# A helical minibinder against a Zunongwangia response regulator

The target is a response regulator from Zunongwangia, possibly just one domain of the protein. Its site runs from D9 along a helix bearing P10, I11, I14, I15, K18, V19 and F23. Beside this lie the K108–T111 loop and a helix carrying Y112, P113, K114 and E116.

Target sequence: MTIILLDDDPITNIINQKVVSSFFPEDSIDVFTNPKQAISCIENMVNEKILLFLDLNMPVLNGWEVLAYLDAHKRFDNIKVIIVSSTPTEGDKRRSYKHSRVKSFIIKPLTYPKVEKLKNDLLLQN

Starting binder, 89 residues in three helices: MESSEELEEELEEFEREYQRAMERFERILKREKRRRRRRMRRRGDSEEERTRRVASSPDFQRLVDRRLDILRAGFEEIKELKERIRRNR

Co-folded model of the target and the binder:
Amino acid sequence: MTIILLDDDPITNIINQKVVSSFFPEDSIDVFTNPKQAISCIENMVNEKILLFLDLNMPVLNGWEVLAYLDAHKRFDNIKVIIVSSTPTEGDKRRSYKHSRVKSFIIKPLTYPKVEKLKNDLLLQN
Amino acid sequence: MESSEELEEELEEFEREYQRAMERFERILKREKRRRRRRMRRRGDSEEERTRRVASSPDFQRLVDRRLDILRAGFEEIKELKERIRRNR
């Protein structure tokens, strides 16, 4: 499985990479600040299981637009998404779960307890 | 061997300490991000370019590592204590 971290703040990406790798030591982690580069990378990963940690608030191409792009193309059906957001409204959580690929919604920061819970929840869903 | 009630009180204390450590990390991170971006300013650089330079700084990465080590240790203590409480039920 390939893990992709997409957040426009490179400091957030460094922290998240260190925390996530503690729970997914066998999985590769690719890090992006640019959503177009992340999408280009995903397009080259045909038939690969991808877990995407997706920040909602990004300039140029926000997280909602990334979700819409993935949903518009059947070739991305194997991509699961974890939403990560700083200041979500209750509507944001409800809206995100309308996308079947969204498996969890995490309020920043991405902490050790939150990632442990996520890993356990993903195991139970399968 | 502690009772389940004593273990639960200890767990609550450790969870409060973990929360304080998280708050301290966030304050330190915000302060150091601001300070280092100011020191790494170059003519024509955007705020984003300065943030990338801070992120790649070895000194900054060592700061993050030290703080994350504290948080990981606290997390592991809480996890172990939760397992002991579960066994005592």
């Amino acid at each position: 499985m390939t893990i992709i971290l997409l957040d426009d703040d490179p400091i957030t990406n460094i922290i998240n990479q260190k925390v996530v790798s503690s729970f997914f030591p066998e999985d590769s982690i690719d890090v992006f600040t640019n959503p177009k580069q992340a999408i280009s990378c995903i397009e080259n990963m045909v038939n690969e299981k991808i877990l995407l940690f997706l920040d909602l608030n990004m300039p140029v191409l926000n997280g909602w637009e990334v979700l819409a792009y993935l949903d518009a193309h059947k070739r991305f059906d194997n991509i699961k998404v974890i939403i990560v957001s700083s200041t979500p409204t209750e509507g944001d959580k409800r809206r995100s779960y309308k996308h079947s690929r969204v498996k969890s919604f995490i309020i920043k920061p991405l902490t050790y307890p939150k990632v442990e819970k996520l890993k356990n929840d993903l195991l139970l869903q399968n | 061997m502690e009772s389940s009630e004593e273990l639960e009180e200890e767990l609550e204390e450790f969870e409060r300490e973990y929360q304080r450590a998280m708050e301290r990390f966030e304050r330190i991170l915000k302060r150091e991000k601001r300070r280092r971006r100011r020191r790494m300013r170059r003519r024509g650089d955007s705020e984003e370019e300065r943030t990338r330079r801070v992120a790649s700084s070895p000194d900054f990465q060592r700061l993050v590592d030290r703080r994350l080590d504290i948080l990981r240790a606290g997390f592991e203590e809480i996890k172990e204590l939760k397992e002991r409480i579960r066994r005592n039920r």

All structures here are predicted, and every effect on binding is computed from them rather than measured. Each mutant is a changed binder compared with the parent, the best design so far, which stays in place unless a successor is named.

## Binder helices 2 and 3

Adding L71V+F75I to the binder should make binding much weaker. In the parent, L71 rests on target Y112, while F75 lies against target F23, Y112, P113 and E116. The mutant has no reliable docked position. Both replacements are smaller and β-branched, so they may underfill this patch.

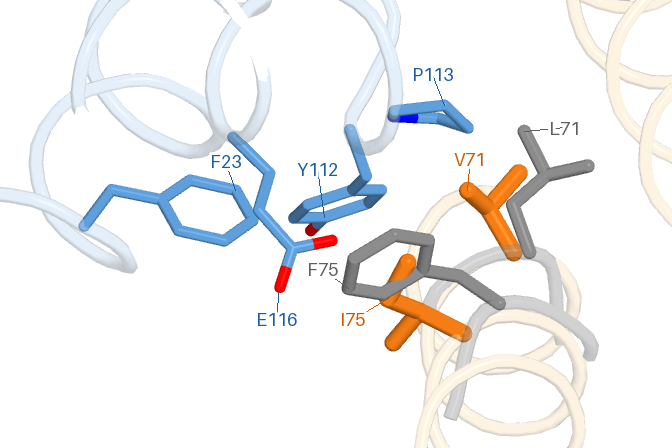
L71V+F75I beside target F23, Y112, P113 and E116, with old side chains gray, new ones orange and target residues blue. The close-ups each come from a single predicted structure, whose polar contacts are dashed; the description keeps to bonds found in a majority of the models.

Carrying Q61A+V64I, the binder is predicted to be badly impaired. Q61 grazes target I14 and K18, whereas alanine makes no steady contact. V64 packs against target K18, but isoleucine only brushes target I15. Together the changes seem to loosen the hold around the lysine.

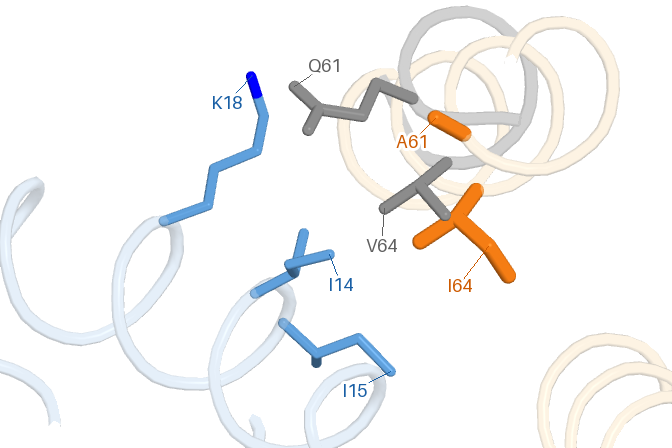
Q61A+V64I with target I14, I15 and K18.

E48L+L71F in the binder sharply weakens predicted binding. Position 48, previously without a steady partner, now reaches target P10 and T33, and F71 keeps the leucine's contact with target Y112. Binder K79 stops packing on target E116, but other contacts appear, so the contacts do not explain the drop.

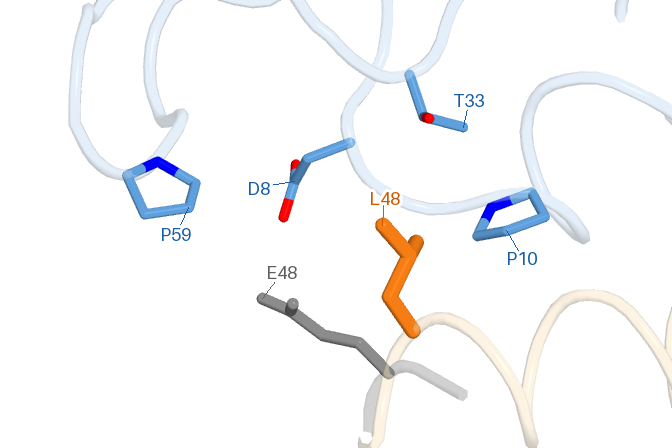
E48L with target D8, P10, T33 and P59.

Adding V54F+L68Y should greatly weaken binding. V54 sits on target I11, and L68 on target K18 and V19. With aromatic rings at both positions, the model finds no convincing complex; one or both may be too bulky.

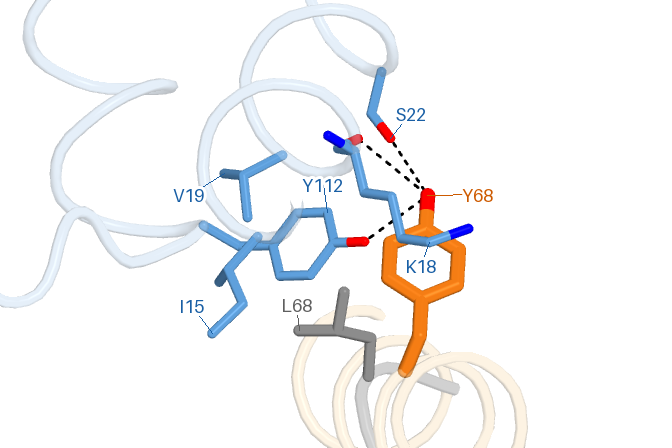
L68Y with target I15, K18, V19, S22 and Y112.

## Around target P109, I11 and K18

With M22F+A55L, the binder is expected to bind better. M22 packs only on target T111, whereas phenylalanine also reaches I15, P109 and Y112, bridging the two halves of the site. Leucine at 55 keeps target P10 and trades I11 for I14. Binder Y18 settles onto target T111, and binder Q19 and E23 onto P109, although binder T51 loses its contacts and K33 its salt bridge to target D9. Broader nonpolar packing probably outweighs these losses, though the credit cannot be divided. This mutant becomes the parent.

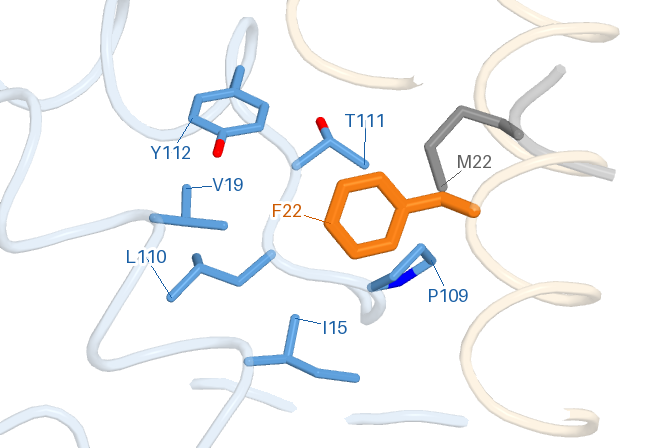
M22F with target I15, V19, P109, L110, T111 and Y112.

L29V+L68K+I78L is predicted to weaken binding severely. In the parent, L29 covers target I11 and I15, L68 lies on target K18 and Y112, and I78 skims target P113. The mutant cannot be placed with confidence. Plausibly, valine falls short of the isoleucines, or the new lysine is repelled by target K18.

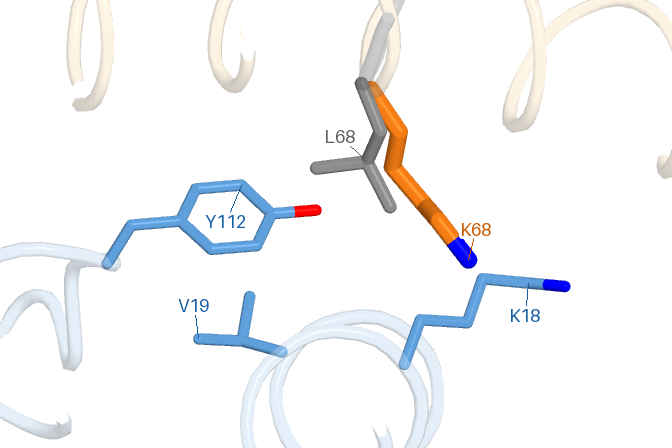
L68K laid onto the parent's pose, with target K18, V19 and Y112.

Adding T51K+F60V+L68R should also make binding far weaker. T51 has no steady contact to lose, but F60 packs on target I11, and L68 on target K18 and Y112. Again no dependable complex emerges. Shrinking the ring and placing a positive charge beside target K18 are both suspects.

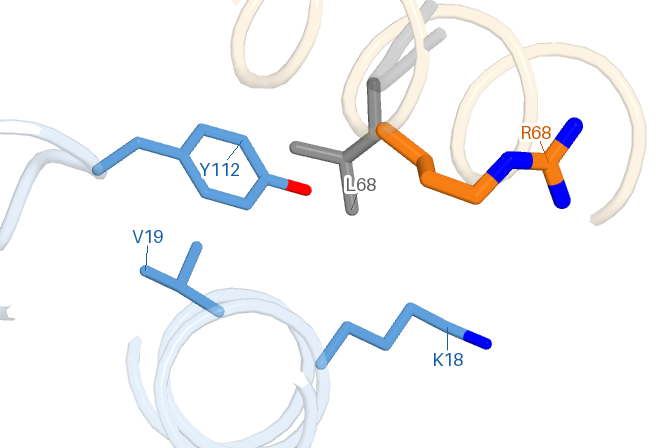
L68R laid onto the parent's pose, with target K18, V19 and Y112.

Carrying F60A+K79M, the binder fares much worse in predicted binding, and its placement is uncertain. K79 only grazes target E116, so the likelier cause is removing the F60 ring from target I11, though neither change is tested alone.

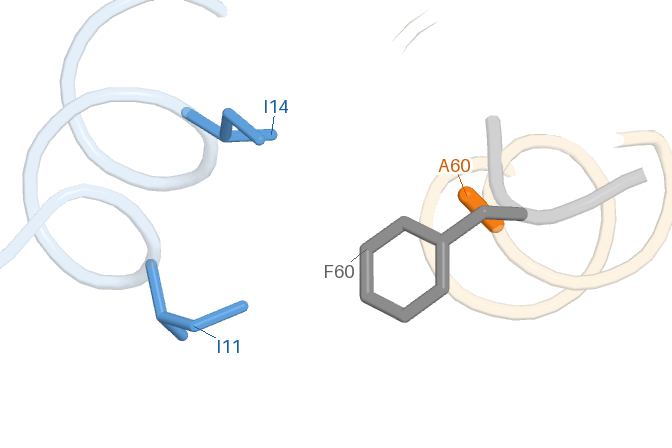
F60A laid onto the parent's pose, with target I11 and I14.

## Binder helix 1 and the polar rim

F22P+K30E+Q61M strongly reduces modelled binding. Proline keeps target P109 and T111 but gives up I15 and Y112, and may distort helix 1. K30 pairs with target D9 and packs on I11; glutamate, now the same charge as D9, does neither. Methionine drops the Q61 hydrogen bond to target K18. Any of these could contribute.

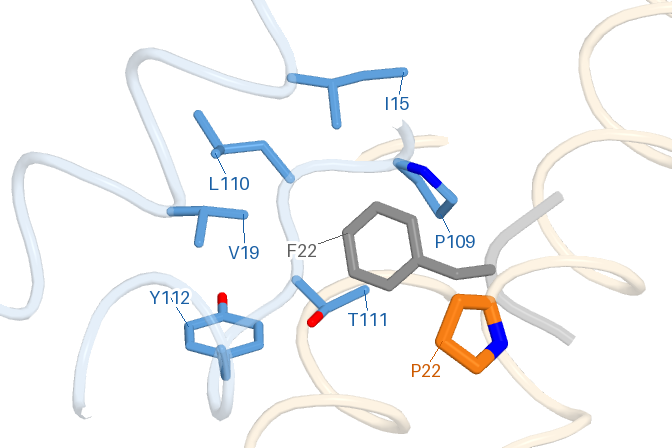
F22P with target I15, V19, P109, L110, T111 and Y112.

Adding Q19I+Q61D should weaken binding considerably. Binder Q19 rests on target P109, and Q61 hydrogen-bonds to target K18. The mutant has no trustworthy pose, and these contacts do not say why, since isoleucine could suit a proline and aspartate a lysine.

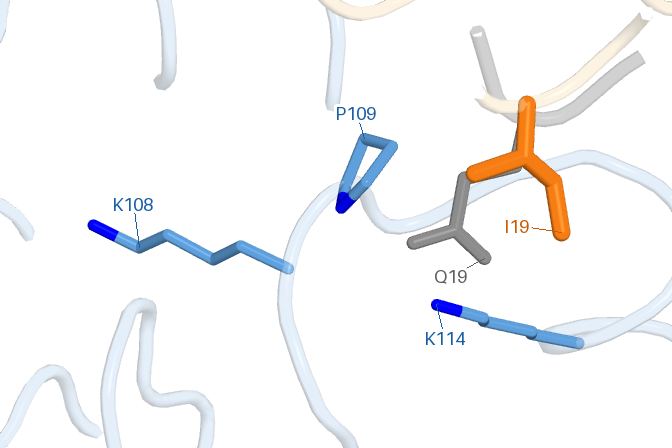
Q19I laid onto the parent's pose, with target K108, P109 and K114.

With E23N+K33L+F75Y, predicted binding is essentially unchanged. Binder position 23 still touches target P109, and binder position 33 still touches target I11. Tyrosine preserves the phenylalanine's packing and adds a hydrogen bond to target E116. Keeping the ring appears sufficient, and the parent stays.

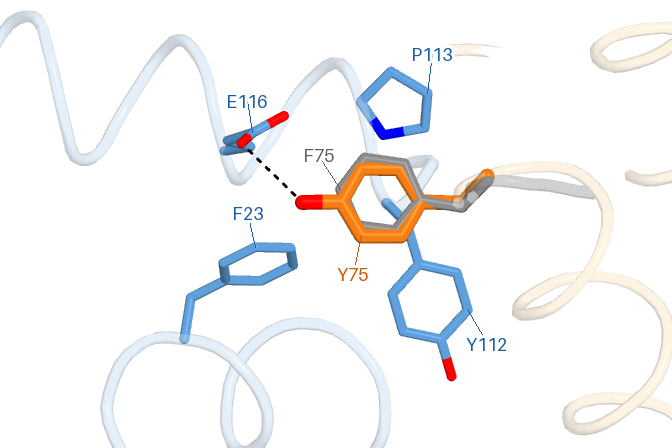
F75Y with target F23, Y112, P113 and E116.

## Target D9, Y112 and the edges of the site

K30R+L71M+R72F strengthens predicted binding. Arginine retains the lysine's salt bridge to target D9 and its packing on I11, and adds a hydrogen bond to target T12. Flexible M71 packs on target Y112, which the leucine in this parent only brushes. F72 gives up the arginine's hydrogen bond to Y112 but still lies against it. The gain may come from either end of the site, and all three changes pass into the new parent.

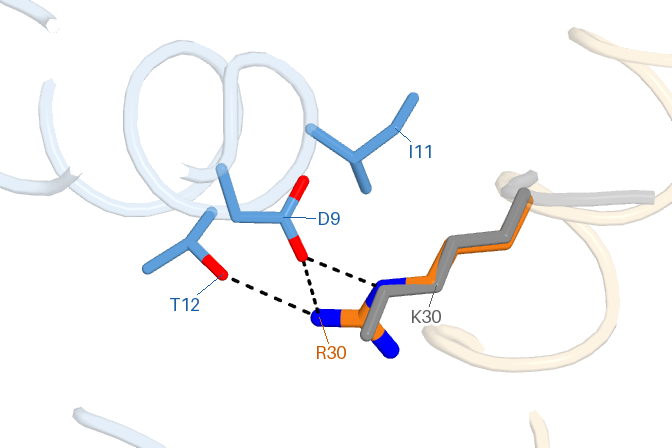
K30R with target D9, I11 and T12.

Adding Q19E+E23I should make little difference to binding. Both binder positions stay on target P109, and the new glutamate forms a salt bridge with target K114. Exposed ion pairs often yield little because water competes for them, which may apply here.

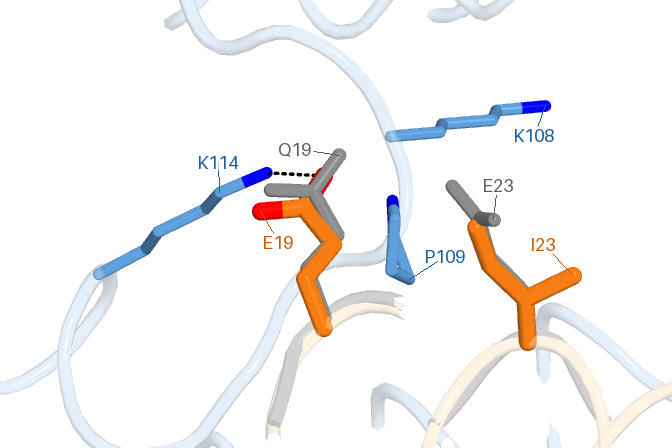
Q19E+E23I with target K108, P109 and K114.

Carrying Q61D+R66D, the binder is expected to bind about as well as the parent. Aspartate at 61 turns the hydrogen bond with target K18 into a salt bridge, apparently an even trade. Position 66 has no steady target contact before or after.

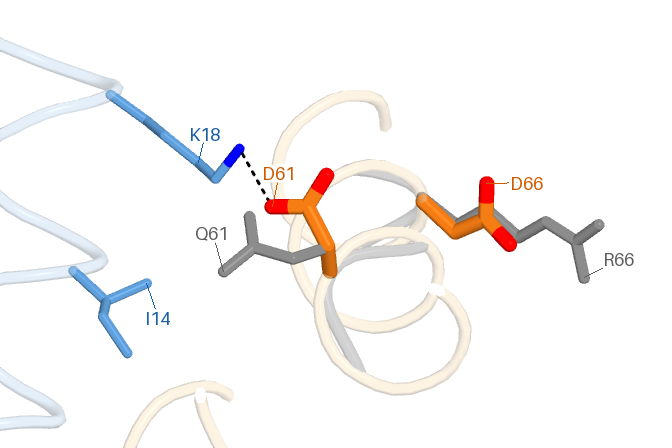
Q61D+R66D with target I14 and K18.

R35A+R52E+E76L leaves modelled binding roughly as it is. None of these positions holds a steady contact in either design, which probably explains their tolerance.

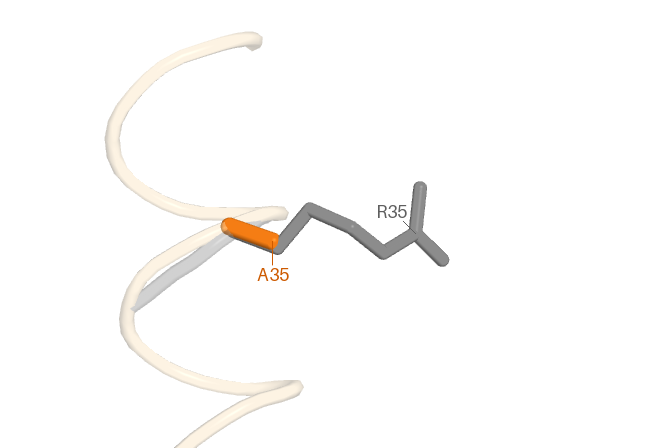
R35A, with no target residue near enough to be drawn.

## Over target I15, P109 and K18

Adding E26P+L29Q+L68F should make binding far weaker. E26 packs on target I15, L29 on target I11 and I15, and L68 on target K18 and Y112. No credible complex forms in the model. Proline within a helix, an amide over two isoleucines and a ring in place of leucine are each plausible causes.

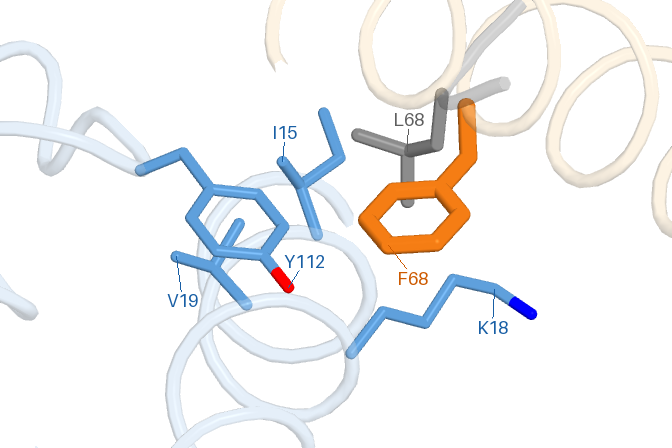
L68F with target I15, K18, V19 and Y112.

With Y18W+F22Q+E23L, the binder is heavily impaired in predicted binding. Tryptophan keeps target T111 and P113 and adds Y112, while binder L23 stays on target P109. Glutamine at 22 holds P109 and T111 but loses target I15, and binder L68 comes off target Y112. The proline mutant also lost I15, which suggests that this reach of the F22 ring matters.

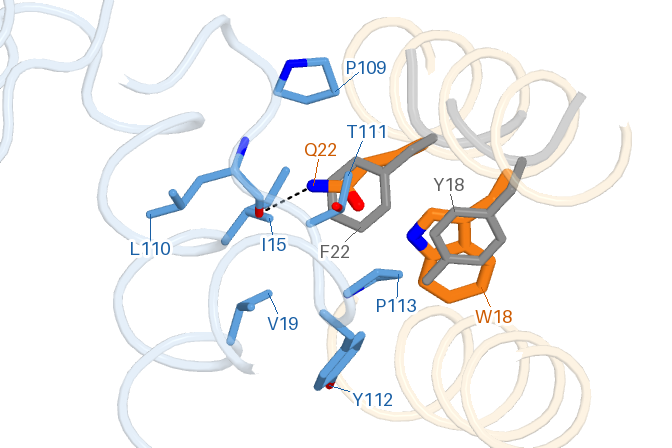
Y18W+F22Q with target I15, V19, P109, L110, T111, Y112 and P113.

E23I+Q61D greatly weakens predicted binding. In the parent, binder E23 touches target P109 and Q61 bonds to target K18; the mutant has no reliable pose. Each change was tolerated in this same parent with a different companion, so the contacts offer no explanation.

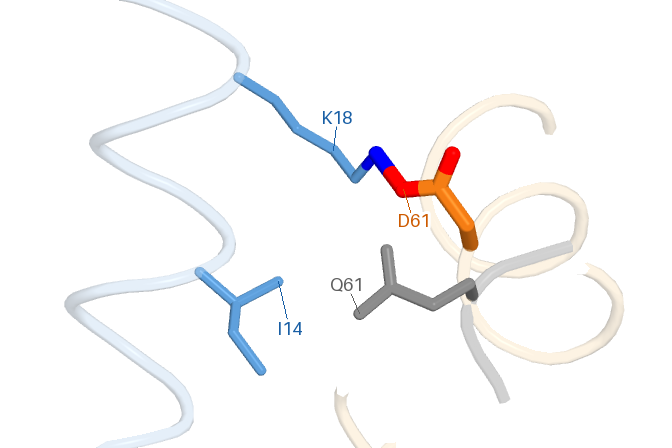
Q61D with target I14 and K18.

## What the target wants

The best design carries M22F+K30R+A55L+L71M+R72F. It is predicted to bind far better than the starting binder, with a confidently modelled interface.

Its sequence: MESSEELEEELEEFEREYQRAFERFERILRREKRRRRRRMRRRGDSEEERTRRVLSSPDFQRLVDRRLDIMFAGFEEIKELKERIRRNR

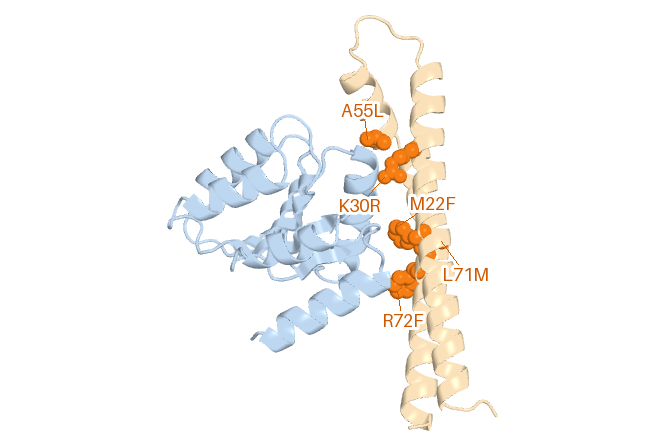
The final complex, with the target pale blue, the binder pale orange and side chains that differ from the start as orange spheres.

The predictions favor continuous nonpolar cover of the site, though every position is judged in company with other changes. On the binder, they favor phenylalanine at 22, spanning target I15 and the P109–T111 loop, with L29, L55 and F60 over target P10, I11, I14 and I15. Binder V64 and L68 pack along target K18, while M71 and F72 join L68 against target Y112. Position 75 suits an aromatic ring, phenylalanine or tyrosine, facing target F23, Y112, P113 and E116.

At the rim, the models favor a positive side chain at binder 30 for target D9, and polar partners for target K18, such as binder Q61 and D65. Further salt bridges and hydrogen bonds do not reliably help. Binder positions 35, 52, 66 and 76 appear tolerant.

The predictions argue against proline in helix 1, an acid at 30, smaller or polar side chains at 22 and 29, and shrinking the rings at 60 and 75. Every mutant that replaces L68, whether with a positive charge or a ring, is predicted to bind far worse.